Designing a nanobody against a phosphatase-like domain from Nitrosomonadaceae

The site posed a mixed chemical problem: a strand offered backbone groups for hydrogen bonding, a nearby helix carried acidic side chains, and nonpolar residues lay among the charged ones. The target was a Nitrosomonadaceae protein containing the phosphatase-like domain of a beta-lactamase hydrolase-like protein.

Target sequence: MPMKPLTRLDANFSASPQIDAEDLPDIKAAGFRSVICNRPDSEDGGTHADHHLLEEAAKKLGLEFAYLPIVPGQINATNIASFKTIVANLPAPTVGYCRLGIRSKTLYERSR

Starting nanobody: EVQLVESGGGVVQPGGSLRLSCAASGFTFSSYAMSWVRQAPGKGPEWVSSIHPSGRLALYADSVKGRFTISRDNSKNTLYLQMNSLRPEDTALYYCARDKDFGGPPPLDYSSQGTLVTVSS

Folding the sequences together gives this model.
């Protein structure tokens, strides 16, 4: 399987491109405790793994999962505040993902 | 005894590329996460990247993400760092390090030498 390149932003949060169910065992083994999805299920016509499938797989591994879909280019004060609240209530360390990881990175950086 | 020997450093112009290697011996390489750490002149050590024992998950510092690629060949006990789009601020002595805690603080058993990367016009 191909390597998944994560951006470590600090001890508590890393950003990732799209995560698939087969990545979750490695994410758990790496010490992450939670996942947040920032990619809408309908993006790109729904060609990527639906967040419900990822959430179910994460639960089986004991990873907490949250869904906060952000449309590209639509980061604003309201969804930054929502992101901050959600992540504060997830067990750290957290990996956040979207298509390329950029939305998750930006949300985290602006919520600190 | 654990040994880590870095190579592949050199002088390169901004925008250039280098590939660093780290030859490991004296331990079961495939059982450990591996890291690259760098130290610029007059600065403290800075973590650059780590790779899981399986080679299937990597973490990068934000400053290098998209430009550097960590990899490993467990059959050759070798860790690599492909550095592209190099900048003057990447100038540093680069060390590889062994670590049981993927993504944790830099491990204590750095190489004694490291490999020097100088990025200047």
């Amino acid at each position: 399987m191909p390597m998944k390149p994560l951006t470590r932003l600090d001890a508590n949060f890393s950003a990732s491109p799209q995560i698939d169910a087969e990545d979750l065992p490695d994410i758990k083994a790496a010490g992450f405790r939670s996942v947040i999805c920032n990619r809408p299920d309908s993006e790109d016509g729904g060609t990527h793994a639906d967040h419900h499938l990822l959430e179910e797989a994460a639960k089986k591994l004991g990873l907490e999962f949250a869904y906060l879909p952000i449309v590209p280019g639509q980061i604003n004060a309201t969804n930054i505040a929502s992101f901050k609240t959600i992540v504060a209530n997830l067990p750290a360390p957290t990996v956040g993902y979207c298509r390329l990881g950029i939305r998750s990175k930006t949300l985290y950086e602006r919520s600190r | 005894e654990v040994q880590l020997v870095e190579s592949g450093g050199g002088v390169v112009q901004p925008g250039g590329s280098l590939r660093l290697s780290c030859a490991a011996s004296g331990f079961t390489f495939s059982s450990y996460a591996m890291s690259w750490v760098r130290q610029a002149p007059g600065k403290g050590p800075e973590w650059v990247s780590s790779i899981h024992p399986s080679g299937r998950l990597a973490l990068y510092a934000d400053s290098v993400k998209g430009r550097f690629t960590i990899s490993r060949d467990n059959s050759k006990n070798t860790l690599y760092l492909q550095m592209n789009s190099l900048r003057p601020e990447d100038t540093a002595l680069y060390y590889c390090a062994r670590d049981k805690d993927f993504g944790g603080p830099p491990p204590l058993d750095y190489s004694s030498q490291g490999t020097l990367v100088t990025v200047s016009s």

Residues were numbered sequentially along each chain, without an antibody numbering scheme. Nothing was measured in a laboratory; every structure and outcome was a computed prediction.

In the starting model, binder Ala58 and Tyr60 paired their backbones with target Lys4, Leu6 and Arg8. Binder Arg56 formed a salt bridge with Asp26 on the target helix, and binder Asp62 formed another with target Lys105. Each mutant was made from, and compared with, the best design up to that point, called the parent sequence.

1. The first mutant changed Ala58 to Thr. The alanine lay against target Met3 and shared backbone hydrogen bonds with target Lys4 and Leu6. The mutant was predicted to bind much worse and was dropped. No reliable complex emerged, so the cause could not be read from contacts.

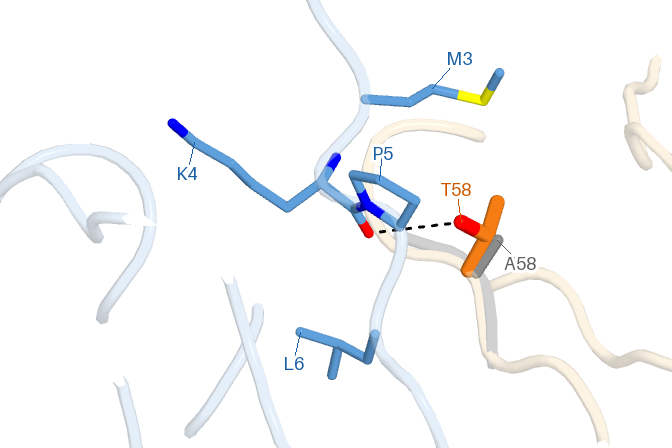
Ala58 to Thr near target Met3, Lys4 and Leu6, with the old side chain gray, the new one orange and target residues blue. In every panel, a dashed line is a polar contact in that particular model; some don't hold up in repeat predictions, and the text doesn't count them.

2. His52 to Met was combined with Ala58 to Thr. The histidine only grazed target Ala29, while the alanine paired with the target strand. Predicted binding improved, and this became the parent sequence. Met52 rested on target Asp26, Thr58 kept the contact with target Met3 and the bond to Leu6, and the backbone of binder Gly104 gained a hydrogen bond to target Arg8. Since Thr58 had failed alone, methionine seemed to make the difference, perhaps by fitting the helix better.

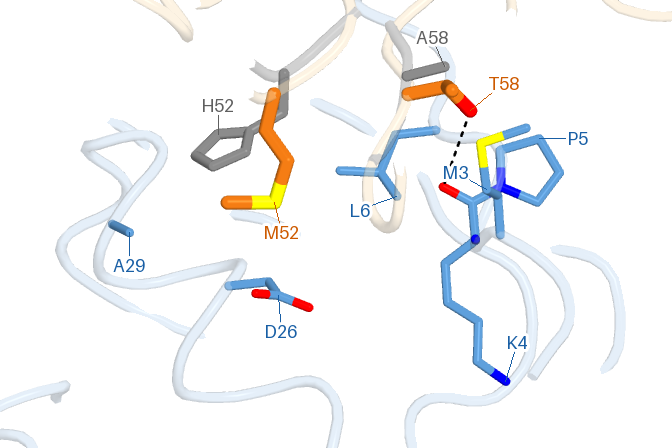
His52 to Met and Ala58 to Thr, with target Met3, Leu6, Asp26 and Ala29.

3. Met52 to Phe and Leu57 to Ile altered two residues touching target Asp26, the leucine also reaching target Leu6. Much worse binding was predicted, and the parent sequence stayed. The nanobody could not be placed with confidence. A rigid ring or a branch next to the backbone might have fitted poorly against the helix, but the two effects were not separated.

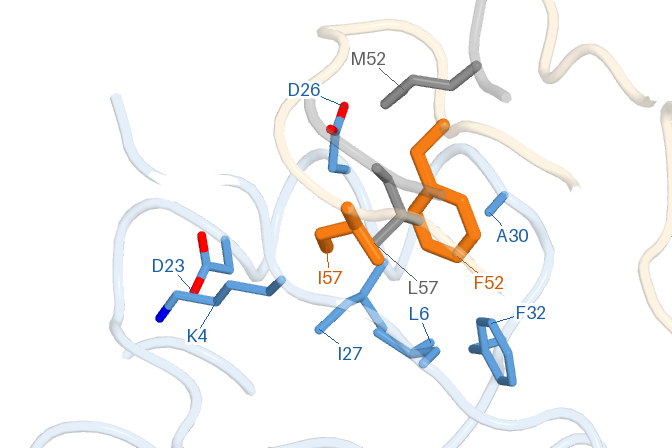
Met52 to Phe and Leu57 to Ile, near target Leu6, Asp26, Ile27 and Ala30.

4. Next came Gly55 to Arg with Thr58 to Gln. The glycine brushed target Met3, and the threonine touched that methionine while bonding to the backbone of target Leu6. The mutant was predicted to bind about as well as the parent sequence and was not kept. Arg55 found no lasting partner, and Gln58 restored the backbone bond to target Lys4. New contacts with target Glu22 and Asp26 may have been offset by losses at target Arg8.

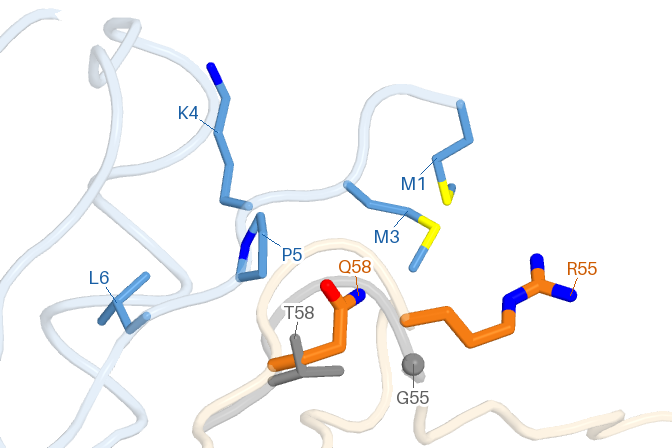
Gly55 to Arg and Thr58 to Gln, beside target Met1, Met3, Lys4 and Leu6.

5. Thr58 to Phe changed only the residue lying on target Met3 and pairing with target Leu6. Predicted binding fell sharply, so threonine remained. Although there was no dependable structure to inspect, alanine, threonine and glutamine had each fitted in some design, suggesting that the ring was too bulky for the paired strands.

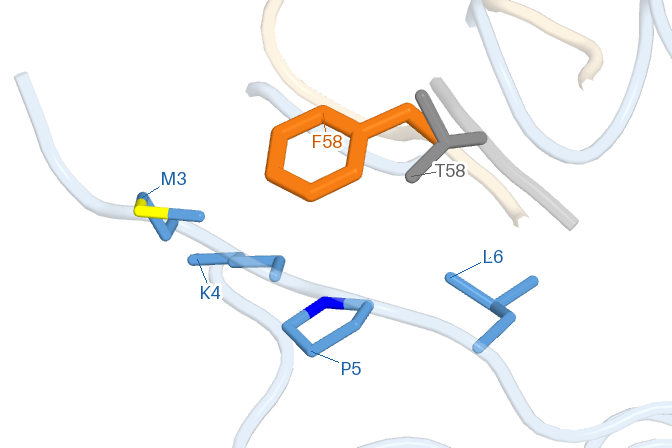
Thr58 to Phe, alongside target Met3 through Leu6.

6. Leu59 to Asp and Pro105 to Asp introduced two acids. The leucine had covered target Leu6 and Arg8, whereas the proline scarcely met that arginine. This mutant was predicted to bind much worse and was discarded. It had no well-defined binding position. Burying a carboxylate in place of leucine probably cost more than a nearby arginine could repay, though losing the proline may also have mattered.

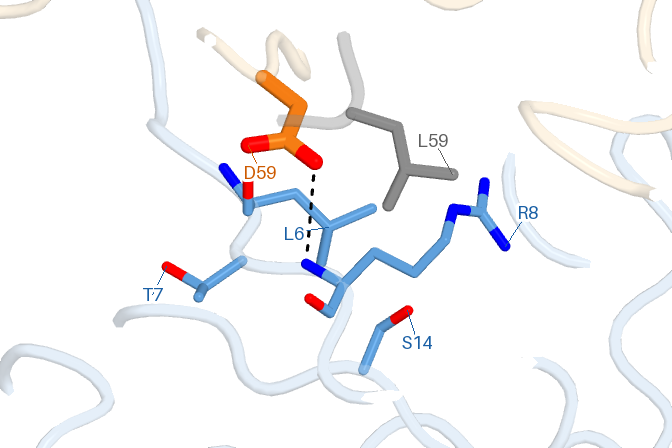
Leu59 to Asp, with target Leu6, Arg8 and Ser14.

7. Thr58 to Gln was paired with Gly104 to His. Both old residues made backbone hydrogen bonds, the threonine to target Leu6 and the glycine to target Arg8. The prediction was for much worse binding, and neither replacement was kept. No trustworthy complex formed. Gln58 had been tolerated earlier, so suspicion fell on the histidine, which may have crowded or reshaped its loop.

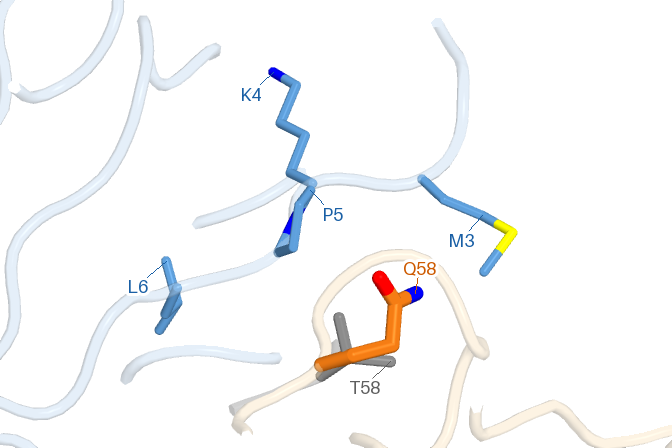
Thr58 to Gln, next to target Met3, Lys4, Pro5 and Leu6.

8. Met52 to Arg and Leu57 to Ile replaced the methionine on target Asp26 and the leucine spanning target Leu6 and Asp26. The pair was predicted to bind much worse, leaving the parent sequence unchanged. The docking was uncertain, so no salt bridge from the arginine could be established. Ile57 had now appeared in two failures, but never alone.

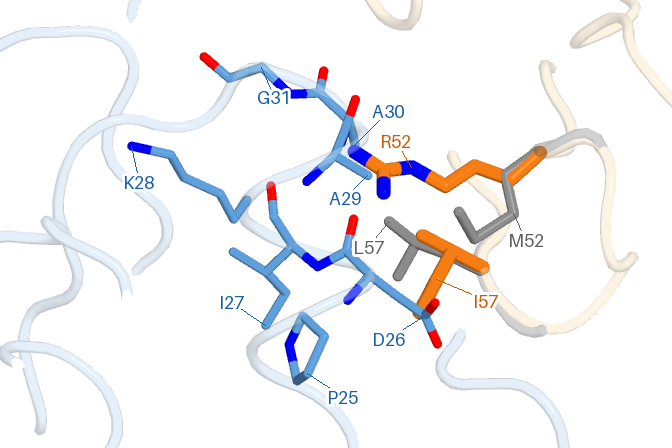
Met52 to Arg and Leu57 to Ile, overlaid on the earlier design's pose near target Pro25 through Gly31.

9. Leu59 to Ile came with Gly104 to Lys. The leucine sat against target Leu6 and Arg8, and the glycine backbone bonded to the same arginine. Better binding was predicted, and both replacements entered the parent sequence. Ile59 kept the old contacts and reached target Phe32, while Lys104 made only glancing contact with target Arg8. Improved nonpolar packing was a plausible explanation, although this mutant could not assign the credit.

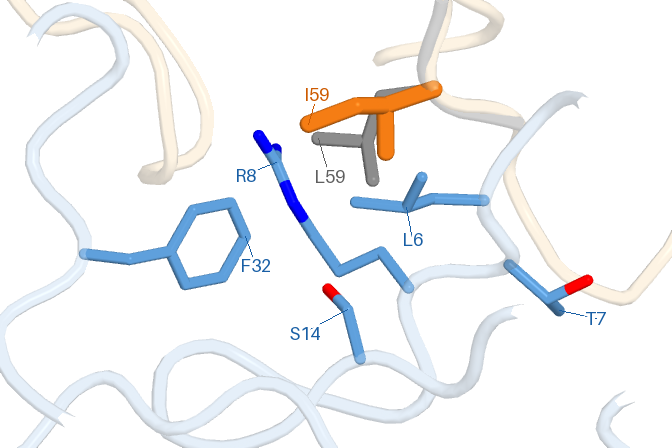
Leu59 to Ile, among target Leu6, Arg8, Ser14 and Phe32.

10. Ile59 to Leu reversed one of those replacements, at the residue touching target Leu6, Arg8 and Phe32. The mutant was predicted to bind much worse, so isoleucine stayed. Leucine kept the first two contacts but lost the phenylalanine. Because these side chains are isomers, the result pointed to shape: with binder Lys104 present, the position of the branch mattered.

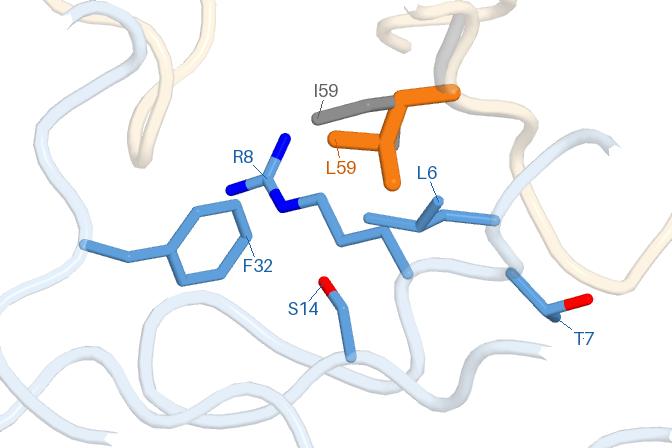
Ile59 to Leu, facing target Leu6, Arg8 and Phe32.

11. Asp101 to Phe and Pro105 to Leu changed two residues of the binder's third variable loop, neither in steady contact with the target. Modelled binding was much worse, and both were rejected. No convincing complex was found. Direct contacts offered no explanation, but the old residues may have supported the loop's shape.

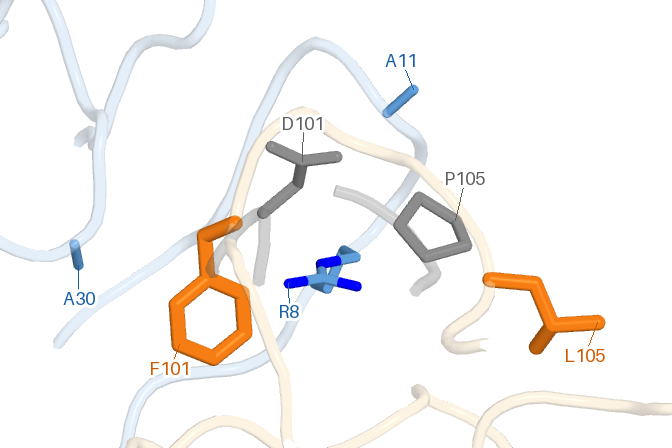
Asp101 to Phe and Pro105 to Leu, superimposed on the earlier design's pose with target Arg8, Ala11 and Ala30.

12. Pro105 to Tyr altered just the proline, which had no persistent target partner. This mutant was predicted to bind much worse and was set aside. Its placement was unreliable, as with the mutants carrying aspartate or leucine here. Proline restricts its backbone, so it may have held neighboring loop residues in position for binding.

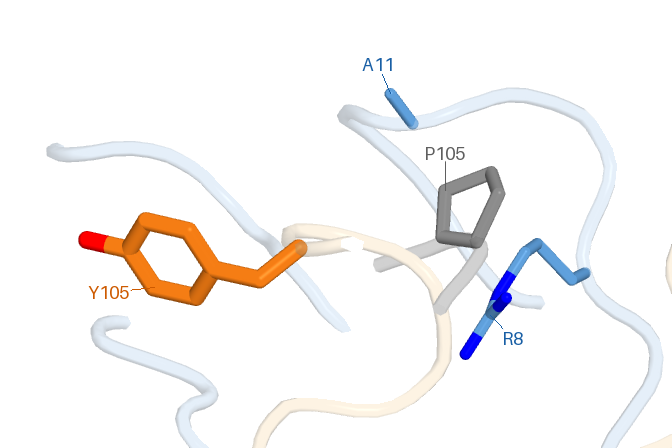
Pro105 to Tyr, laid over the earlier design's pose near target Arg8 and Ala11.

13. Ile59 to Asp was combined with Phe102 to Ala. The isoleucine contacted target Leu6, Arg8 and Phe32, and the binder's phenylalanine leaned on target Ala30. Predicted binding dropped steeply, and the parent sequence was retained. The model settled on no clear arrangement. Removing two nonpolar contacts was a likely cause, and both mutants with Asp59 had now fared badly.

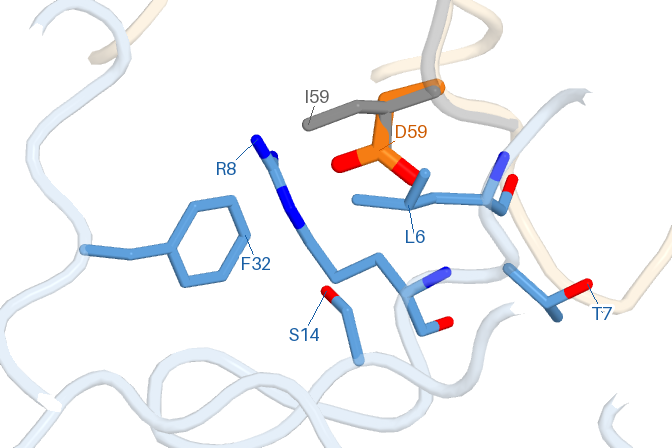
Ile59 to Asp, overlaid on the earlier design's pose beside target Leu6, Arg8 and Phe32.

14. Leu57 to Ile accompanied Gly103 to Ala. In this parent sequence, the leucine touched target Met3, Asp26 and Ile27, and the glycine backbone bonded to target Arg8. The mutant was predicted to bind much worse and was not carried forward. The nanobody shifted: Ile57 met target Leu6, Asp23 and Ile27, while Ala103 bonded to the backbone of target Ala30 and touched Gly31, Phe32 and Pro93. Binder Trp47 lost its contact with target Arg8, and binder Arg56 its bond to target Met1. Ile57 was again suspect, though not isolated.

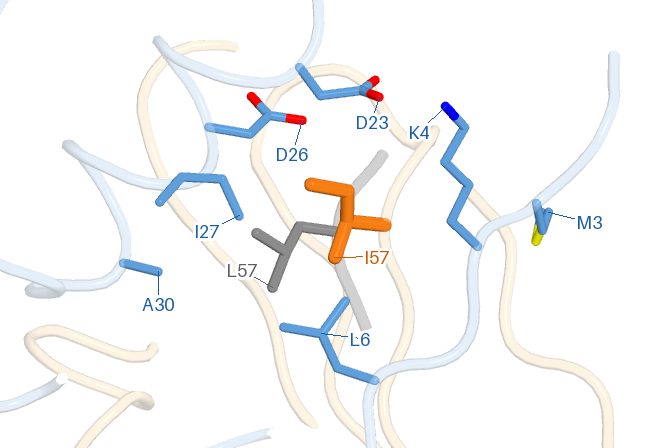
Leu57 to Ile, with target Met3, Leu6, Asp23, Asp26 and Ile27.

15. Met52 to Ile and Ser54 to Arg both faced the target helix, where the methionine now lay on Ala29 and Ala30 and the serine just reached Asp26. The mutant was predicted to bind better and became the parent sequence. Ile52 rested against target Asp26, and Arg54 formed a salt bridge with it, although binder Ile59 lost contact with target Phe32. Charge pairing on the acidic helix probably helped, but either replacement could have contributed.

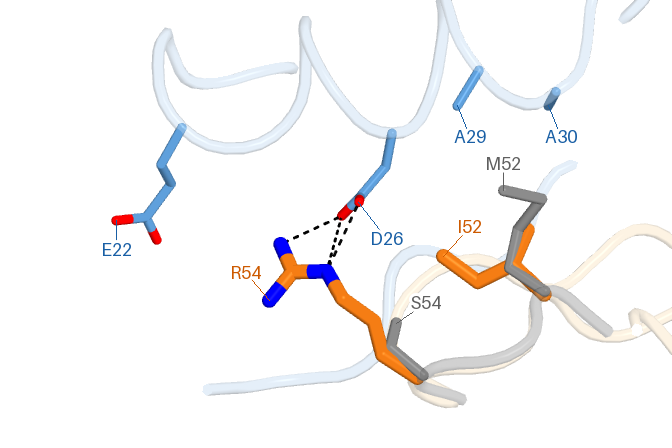
Met52 to Ile and Ser54 to Arg, near target Glu22, Asp26, Ala29 and Ala30.

16. Gly103 to Gln added a side chain where the binder's backbone had bonded to target Arg8. Much better binding was predicted, and the replacement was kept. Gln103 hydrogen-bonded to the backbone of target Ala30 and settled against target Gly31, Phe32 and Pro93. Glutamine probably suited the end of the helix by offering both a polar amide and carbon surface for packing. Ala103 had reached the same patch, but alongside Ile57 and in a shifted complex.

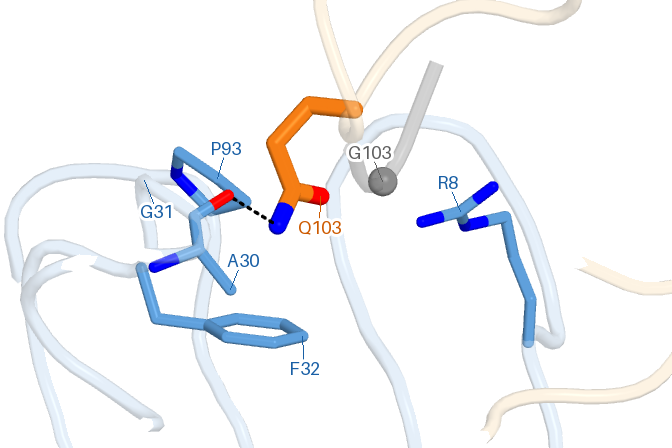
Gly103 to Gln, with target Arg8, Ala30, Gly31, Phe32 and Pro93.

17. Ile59 to Tyr enlarged the residue lying over target Leu6 and Arg8. The mutant was predicted to bind much worse, and isoleucine was retained. Tyrosine kept those contacts and added target Ser14 and Phe32, while binder Thr58 gained a backbone bond to target Lys4. These gains did not explain the loss; crowding or burial of the hydroxyl was possible. Touching target Phe32 was evidently not sufficient.

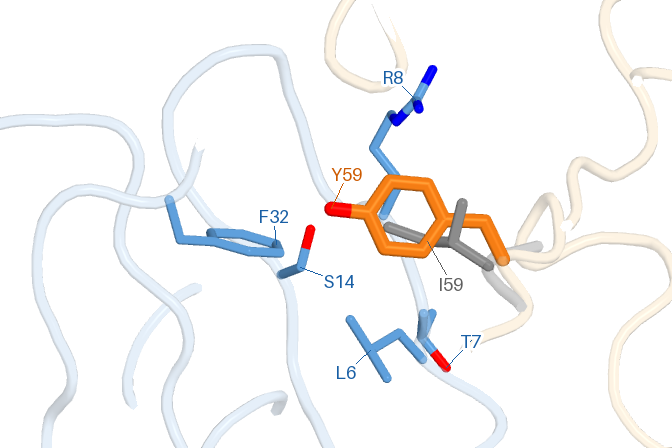
Ile59 to Tyr, beside target Leu6, Arg8, Ser14 and Phe32.

18. Leu57 to Met was paired with Ile59 to Leu. The old leucine touched target Met3, Asp26 and Ile27, and the isoleucine touched target Leu6 and Arg8. Predicted binding was much worse, so the parent sequence stood. Met57 extended its contacts to target Leu6, Ala30 and Phe32, and Leu59 kept isoleucine's partners. The contacts did not account for the decline, but it agreed with the earlier preference for isoleucine at position 59.

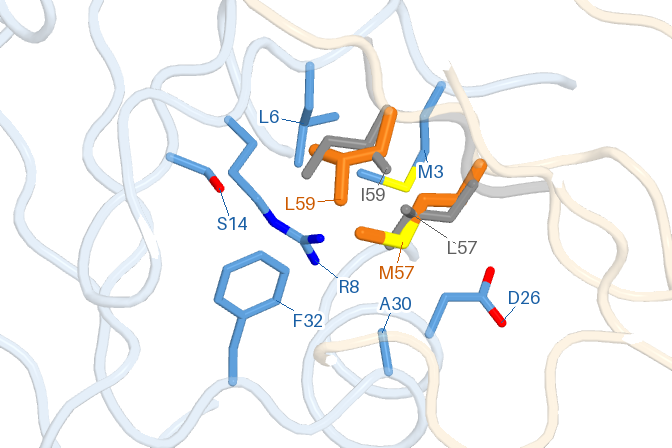
Leu57 to Met and Ile59 to Leu, among target Met3, Leu6, Arg8, Asp26 and Phe32.

The best design was mutant 16, which was predicted to bind much better than the starting nanobody and had a confidently modelled interface. It carried His52 to Ile (by way of Met), Ser54 to Arg, Ala58 to Thr, Leu59 to Ile, Gly103 to Gln and Gly104 to Lys.

Final sequence: EVQLVESGGGVVQPGGSLRLSCAASGFTFSSYAMSWVRQAPGKGPEWVSSIIPRGRLTIYADSVKGRFTISRDNSKNTLYLQMNSLRPEDTALYYCARDKDFQKPPPLDYSSQGTLVTVSS

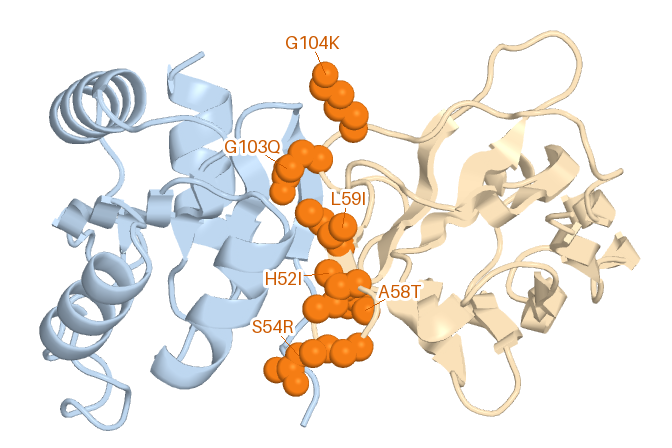
The whole final complex, with the target pale blue, the binder pale orange and side chains that differ from the start shown as orange spheres.

Along the target strand, the predictions favored backbone pairing from binder positions 58 and 60 to target Leu6 and Arg8, with a modest side chain at 58 and isoleucine at 59. Binder Trp47, Asp62 and Lys65 added contacts but were never varied. On the helix, the favored design placed Ile52 and Leu57 against target Asp26, with Arg54 and Arg56 forming salt bridges to it and Arg56 also reaching target Asp23. In the binder's third variable loop, Phe102 lay on target Ala30, and glutamine at 103 gave the clearest single gain.

The predictions disfavored phenylalanine at binder position 58, leucine or tyrosine in place of Ile59, and loss of Pro105. Mutants carrying Asp59 or Ile57 also fared badly, although always with a second replacement. Overall, the modelled target preferred intact strand pairing, well-shaped aliphatic packing, positive charge beside its acidic helix and an amide at the helix end over side chains that simply touched more of it.